# Substitutions in a minibinder against a nuclear transport factor 2 family protein

A loop valine, close to a cluster of aliphatic side chains on neighbouring strands, marks the binding site on this target, a nuclear transport factor 2 family protein from Mycobacteriales. The binder is a helical minibinder of 91 residues. All structures and binding effects here are predictions; none is measured.

Target sequence: MTAPDPAASESRLSDSTLSESTLSDSTLVTYYSRVDAGDLEAGLALLSSNVSFAILLPGSAVRGTDRDGVRRYLEERGPVDRRHVPTHATRTGELEFVYGAVVEDGVTITGHFLASARIDDAGLITGYQVAFDPELGLASPTLASTDPPSPTLAPTDPASPTHD

Starting binder: SADISEEIEEVKENLDNIDIQEKAFKKALEKIAKEGLEKGLSAEEIFREMDEAYEEFLKYIPEELREEFKRRAAFNMQERKAVVEYVIRNR

Modelled complex:
């Protein structure tokens, strides 16, 4: 998926230590934006028809091997005011990873999610898993030199409607 | 501005417990966000209140816990600010 020009080389040199740029390019972030906005078909279009998936919840798991399984899960959840607010994302090769808050009923954080996906050469998600837990919250990302991230950690590409 | 005196009192009552201190701070941030959005404050106004709350909490955090509190608070503020921006964007 790298471009054939020198920009790809520079990308490697400044790799994953700058996860904010990966938020703007993340397929998973786009997926959640679309699904959370109620645009189910646009979200599902990011999945391969034979996607392998696991949705891991406290005390249960929903698993499947195709896009129709994901559609069924989303439709059977019922109406819920739930948003996936991504705060960290990175990409290593064909794998994407996203961590964020789950928000319900306005601004209430009900837990956190960690999602991962394998992206094929066509840009489709072929493997997808997400874990959500009310108790899942990473303790401070405590590395010796990690002072607070930038005061504004909004994605550089906002999740609200982009015209593609 | 939101009244965060209960959350400050929780810190004062639990000076050796970073988890309680962090939990109190998270409650303060949620209160600031909820009330600010209800009042129609801008993101900038809400973020300023959050920054002020952070500085107020720091006054009471014991020295030996201060660096750990700063790390946790930065993570929680980043997260809460992202939520506020998301909510405002989707009004």
């Amino acid at each position: 998926m790298t471009a054939p020009d020198p920009a790809a080389s520079e990308s490697r040199l400044s790799d994953s230590t700058l996860s904010e740029s990966t938020l703007s390019d993340s397929t998973l972030v786009t997926y959640y934006s679309r699904v959370d906005a109620g645009d189910l078909e646009a979200g599902l279009a990011l999945l391969s028809s034979n996607v392998s998936f696991a949705i891991l919840l406290p005390g249960s798991a929903v698993r499947g091997t195709d896009r129709d399984g994901v559609r069924r899960y989303l439709e059977e959840r019922g109406p819920v005011d739930r948003r996936h607010v991504p705060t960290h994302a990175t990409r290593t090769g064909e794998l994407e990873f996203v961590y964020g808050a789950v928000v319900e009923d306005g601004v209430t954080i009900t837990g956190h999610f960690l999602a991962s996906a394998r992206i094929d050469d066509a840009g489709l998600i072929t493997g997808y898993q997400v874990a959500f837990d009310p108790e899942l919250g990473l303790a401070s990302p405590t590395l010796a030199s990690t002072d607070p991230p930038s005061p504004t950690l909004a994605p550089t590409d906002p999740a609200s409607p982009t015209h593609d | 501005s939101a009244d965060i005196s209960e959350e400050i009192e929780e810190v004062k009552e639990n000076l050796d417990n970073i988890d309680i201190q962090e939990k109190a701070f998270k409650k303060a941030l949620e209160k600031i966000a909820k009330e600010g959005l209800e009042k129609g404050l801008s993101a900038e106004e809400i973020f300023r209140e959050m920054d002020e709350a952070y500085e107020e909490f720091l006054k009471y955090i014991p020295e030996e816990l201060r660096e750990e509190f700063k790390r946790r608070a930065a993570f929680n503020m980043q997260e809460r600010k992202a939520v506020v921006e998301y909510v405002i964007r989707n009004r």

Helix 4 supplies most of the starting interface. Binder V83 nestles among target V85, V103, V107 and I109, with binder F75, Q78, E79, R80 and Y86 making contacts along the same helix. From helix 2, binder E30 hydrogen-bonds to target T108. Each candidate is one substitution in the parent, the best design so far.

## E79→K

Binder E79, on helix 4, rests against target A101 and I109 and hydrogen-bonds to target H112. The E79→K variant's predicted engagement with the target fades, and the parent stays. No reliable placement emerges for this candidate. Lysine cannot accept a hydrogen bond as glutamate can, so it may be a poor partner for the histidine.

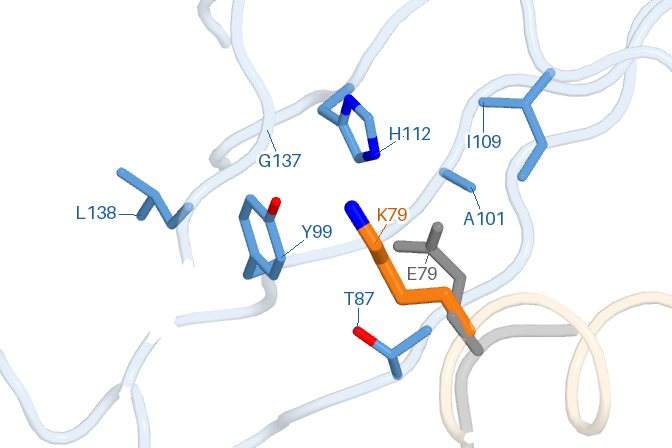
E79→K, with the old side chain gray, the new one orange and target residues, including A101, I109 and H112, blue. Each close-up shows one of several predicted models, with close polar atoms joined by dashes; the text follows the consensus of the predictions, so the two can differ.

## K81→M

Binder K81, also on helix 4, has no stable contact with the target. As a variant of the parent, K81→M is predicted to be about as effective a binder, and it is not kept. The binder moves and its F75 meets target S140, but the methionine finds no lasting partner.

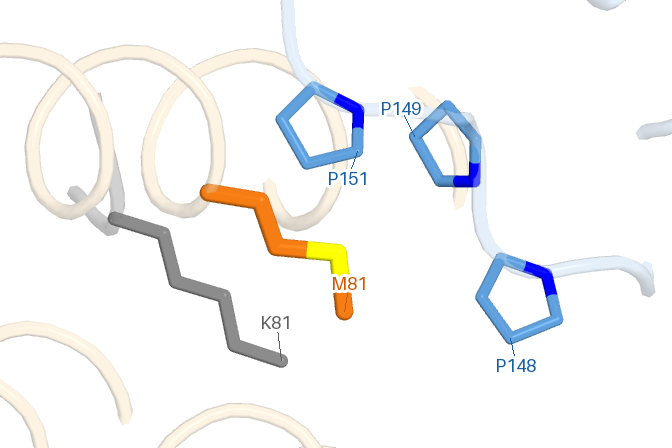
K81→M beside target P148, P149 and P151.

## E85→R

Binder E85 is another helix 4 residue without a persistent target contact. E85→R renders the binder neither more nor less potent in the prediction, so glutamate stays. Arginine is just as unengaged in the shifted pose, which probably explains why the charge reversal is tolerated.

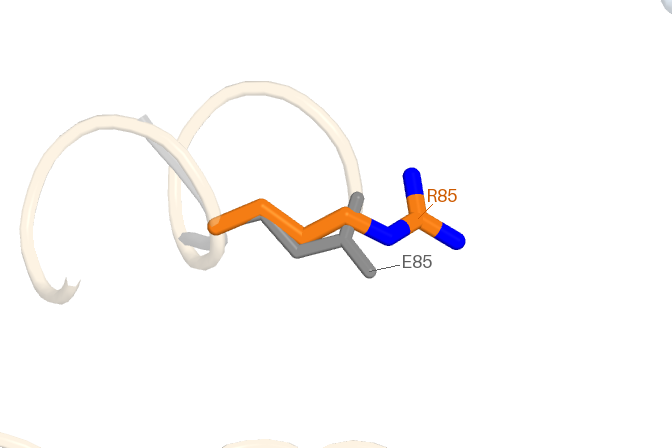
E85→R, with the old binder overlaid on the new pose and no target residue near enough to draw.

## Y86→N

Binder Y86, late in helix 4, lies against target R83 and V85. The Y86→N variant's modelled engagement intensifies, and it becomes the parent. The binder resettles, with asparagine touching only target V85. A smaller polar side chain may let the helix sit more comfortably than the aromatic ring allows.

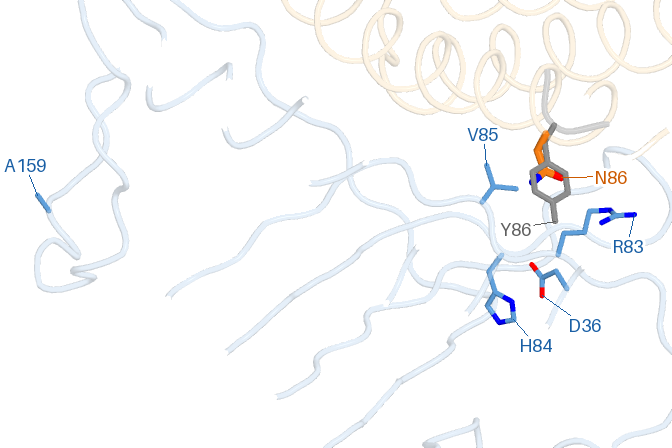
Y86→N near target R83, H84 and V85.

## A82→I

Binder A82, on helix 4, grazes target V85, P86 and T87. A82→I is predicted to be a weaker binder than its parent and is dropped. Isoleucine presses on target T87, the pose changes, and binder Q78 loses a hydrogen bond to that threonine's backbone. The branched side chain seems too bulky for this close approach.

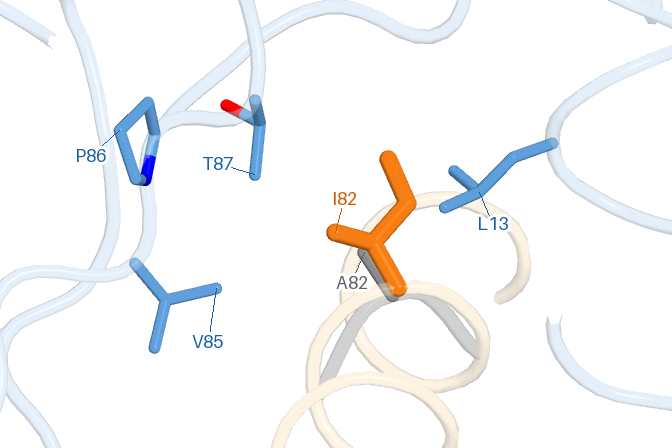
A82→I near target V85, P86 and T87, with the old binder overlaid on the new pose.

## K34→R

In the parent, binder K34 on helix 2 leans on target V107. K34→R renders the binder more potent in the prediction and is carried forward. Arginine keeps the valine contact and adds hydrogen bonds to target T108 and the backbone of target D105. Its broad guanidinium group can bridge separate acceptors, which plausibly outweighs the loss of the bond from binder Q78 to the target T87 backbone.

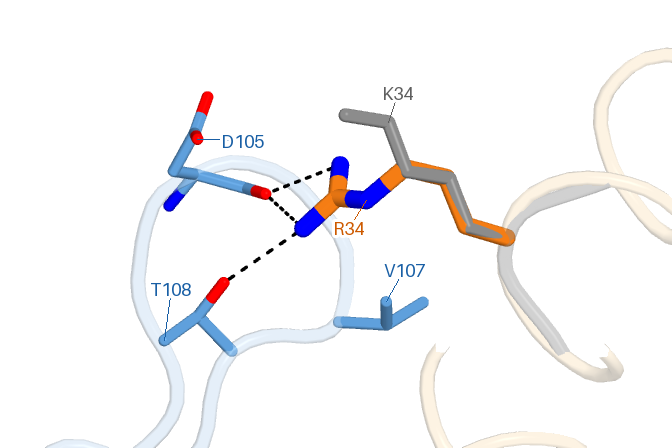
K34→R with target D105, V107 and T108, the old binder superposed on the new pose.

## L58→Y

Binder L58 sits on helix 3 and holds no steady contact with the target. Computed engagement remains about level with L58→Y, and the parent is unchanged. The pose moves, but the larger ring gains no foothold.

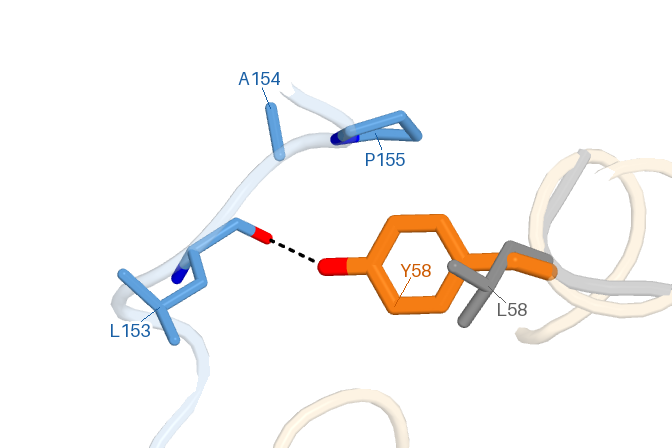
L58→Y near target L153, A154 and P155, with the old binder overlaid on the new pose.

## R34→F

Binder R34 touches target V107 while bonding to target T108 and the D105 backbone. As a variant of the parent, R34→F is expected to bind more weakly, so arginine stays. In a shifted pose, phenylalanine retains only the valine contact. Hydrophobic packing apparently cannot make up for the hydrogen bonds.

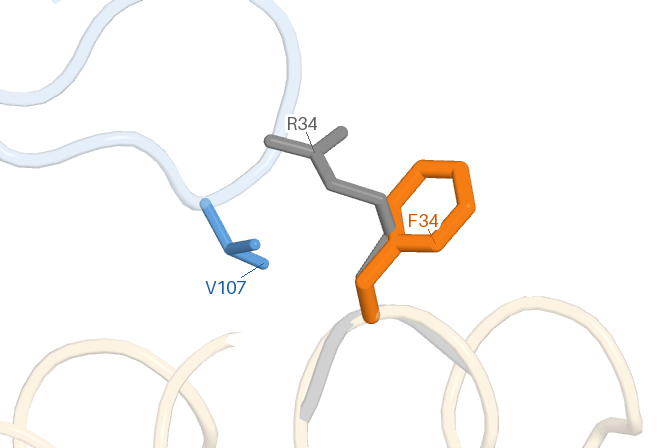
R34→F against target V107, with the old binder superposed on the new pose.

## K81→E

Binder K81 still lacks a stable target partner. K81→E leaves predicted potency essentially unchanged and is not adopted. The binder shifts, and glutamate forms a salt bridge with target R12. Such a pair, outside the main site, may earn little more than it costs in lost hydration.

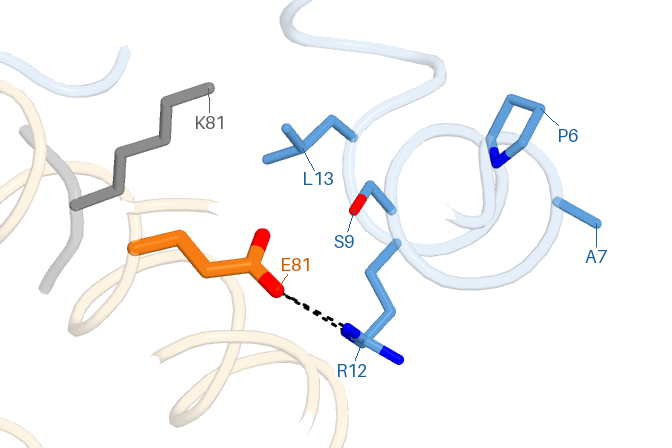
K81→E near target S9, R12 and L13.

## R80→M

Binder R80, on helix 4, hydrogen-bonds to the backbone of target V107 and lies against target I109. The R80→M variant's engagement is predicted to strengthen, making it the new parent. Methionine gives up the bond but keeps the isoleucine contact, and the adjusted pose brings binder A33 onto target V107. A flexible nonpolar chain probably suits this aliphatic patch better than a charged one.

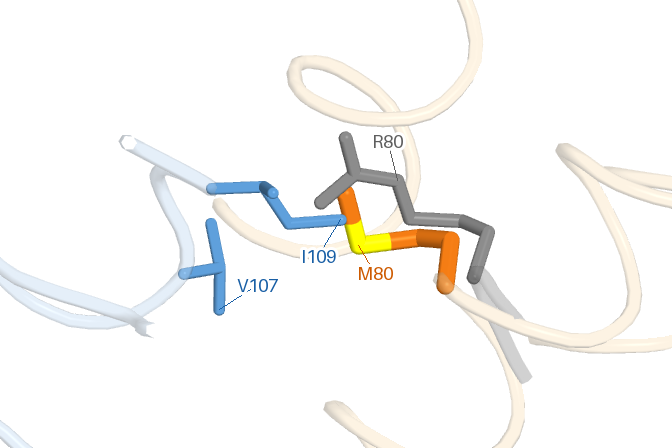
R80→M beside target V107 and I109.

## E30→D

Binder E30, on helix 2, both touches and hydrogen-bonds to target T108. E30→D is predicted to be a far weaker binder than the parent and is discarded. The pose shifts, leaving aspartate only brushing target V107 and T108. The charge is the same, so the likely problem is reach: the side chain is one methylene shorter.

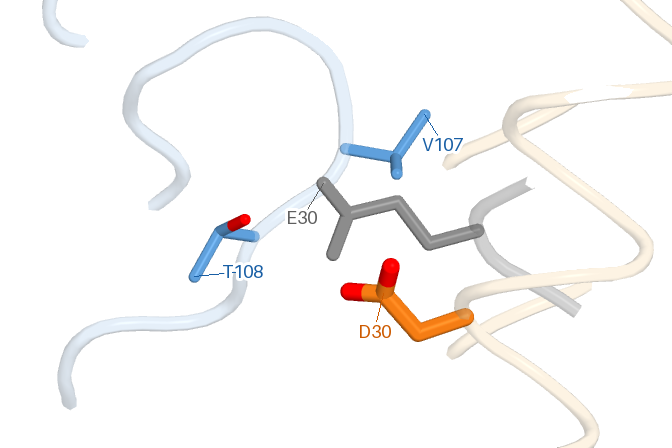
E30→D beside target V107 and T108.

## Y54→F

Binder Y54, on helix 3, makes no lasting target contact. Y54→F renders the modelled binder about as potent as before, and tyrosine stays. Phenylalanine is also unengaged after the pose moves, suggesting that the hydroxyl matters little to the interface.

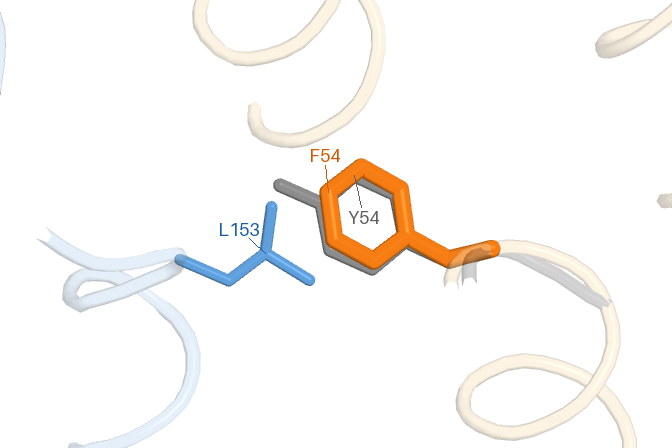
Y54→F near target L153, with the old binder overlaid on the new pose.

## E68→Q

Binder E68, early in helix 4, has no consistent partner on the target. The E68→Q variant's computed engagement weakens, and the parent stands. The pose changes, but glutamine has no partner either, so the contacts do not explain the loss.

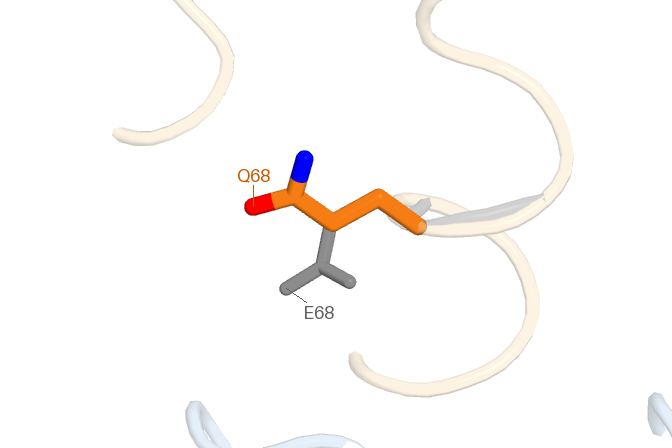
E68→Q, with the old binder superposed on the new pose and no target residue within drawing range.

## R34→K

Binder R34 spans the target's D105 backbone, V107 and T108. As a variant of the present parent, the reversion R34→K is a weaker predicted binder and is set aside. The binder moves, and lysine touches target V107 without either hydrogen bond. Positive charge alone appears insufficient without arginine's reach and arrangement of donors.

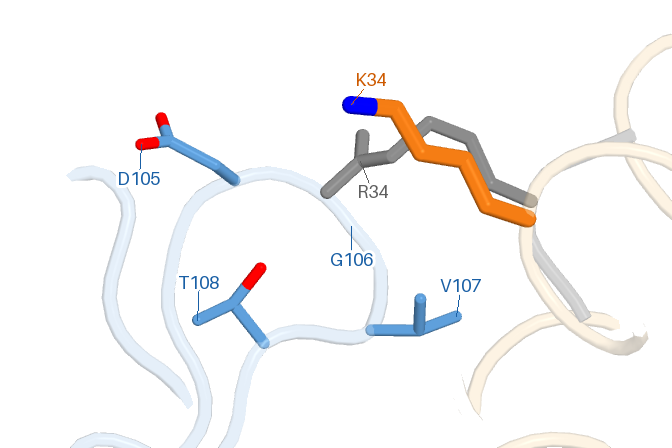
R34→K with target D105, G106, V107 and T108.

## E30→S

Binder E30 holds target T108 through packing and a hydrogen bond. E30→S renders the binder less potent in the prediction, so glutamate remains. Serine merely skims target V107, and in the altered pose binder R34 loses its bond to the target D105 backbone. As with aspartate, a short side chain seems unable to secure the threonine.

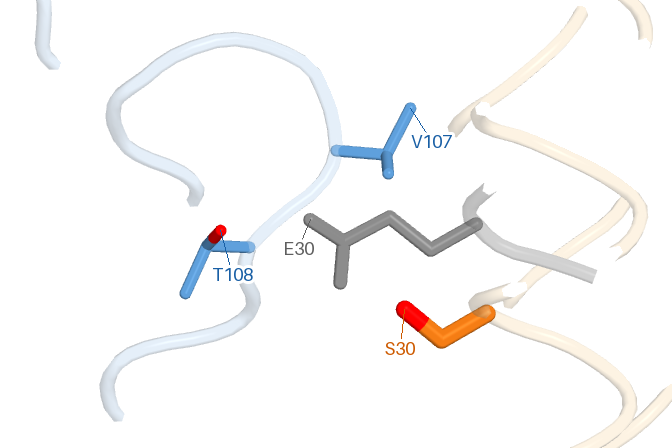
E30→S beside target V107 and T108.

## E55→K

Binder E55, on helix 3, forms no stable target contact. The E55→K variant's engagement is expected to hold steady, and it is not retained. Lysine finds no partner in the shifted pose, consistent with a position outside the interface.

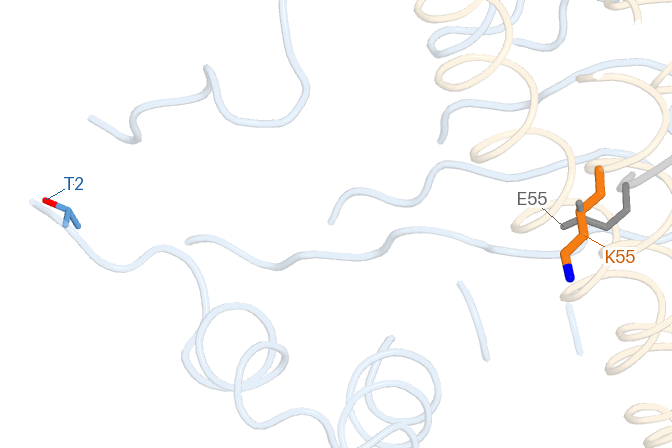
E55→K near target T2.

## M77→F

Binder M77 lies on helix 4 without a persistent target contact. M77→F is computed to bind about as well as the parent, which stays. As the pose changes, phenylalanine meets target S14 and binder Q78 meets target L18. Like the earlier salt bridge, these contacts with the target's N-terminal stretch seem to add little.

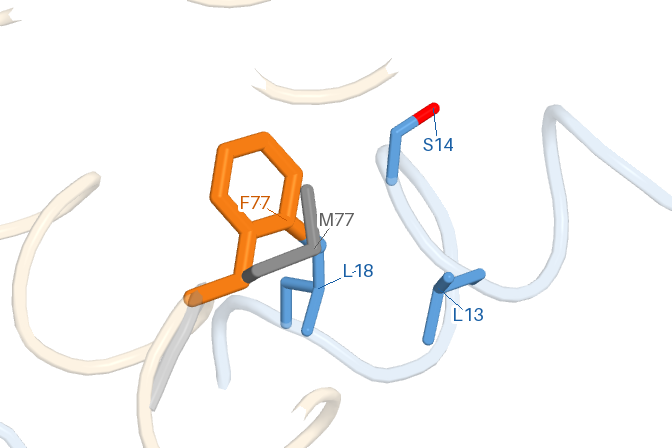
M77→F near target L13, S14 and L18, with the old binder overlaid on the new pose.

## R34→F in the M80 background

With methionine at binder position 80, binder R34 still rests on target V107 and bonds to target T108 and the D105 backbone. R34→F again lowers predicted potency and is not kept. The pose shifts, both hydrogen bonds disappear, and this time the ring scarcely reaches the valine. The missing bonds are the likely cause in both backgrounds.

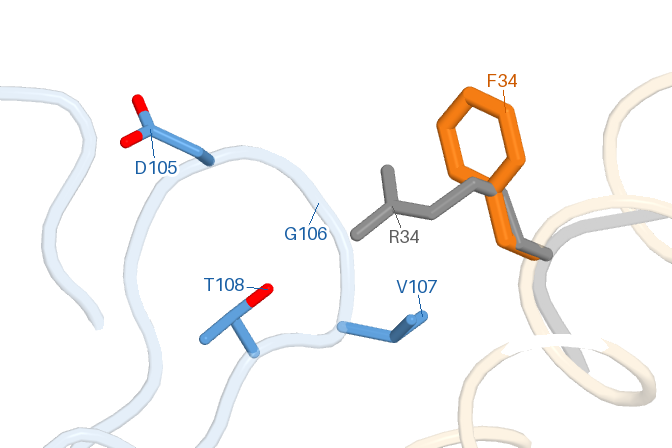
R34→F with target D105, G106, V107 and T108.

## The resulting design and what the target wants

The best design is K34→R/R80→M/Y86→N. It is predicted to bind far better than the start, with a confidently modelled interface.

Final binder: SADISEEIEEVKENLDNIDIQEKAFKKALEKIAREGLEKGLSAEEIFREMDEAYEEFLKYIPEELREEFKRRAAFNMQEMKAVVENVIRNR

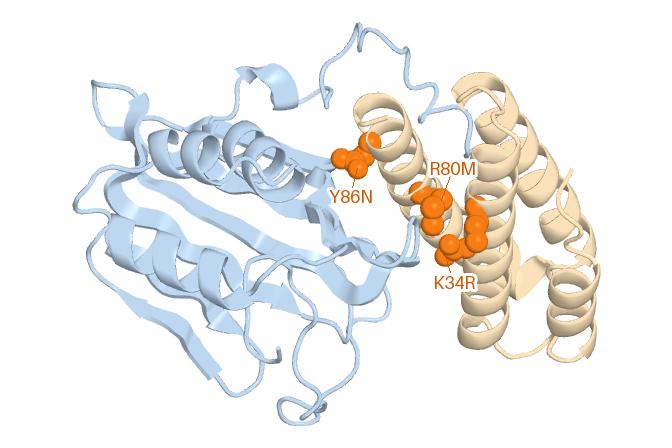
The whole final complex, with the target pale blue, the binder pale orange and the side chains of K34→R/R80→M/Y86→N as orange spheres.

The predictions favor a nonpolar centre. Binder V83 sits among target V85, V103, V107 and I109, binder M80 covers target I109, and binder A33 meets target V107. Further along, binder F75 rests on target A139. Of these positions only 80 is tested, and there methionine is preferred to arginine.

Around that centre, they favor polar side chains of suitable length. On helix 2, binder E30 and R34 both bond to target T108, and the arginine also reaches the target D105 backbone. On helix 4, binder E79 pairs with target H112, while the compact N86 touches target V85 and, in the final model, hydrogen-bonds to target R83.

The predictions disfavor shorter side chains at binder position 30, lysine or phenylalanine at 34, lysine at 79, isoleucine's bulk at 82 and, for unclear reasons, glutamine at 68. The substitutions tried on helix 3 and at binder positions 77, 81 and 85 leave expected binding about the same, even when they add contacts outside the main site.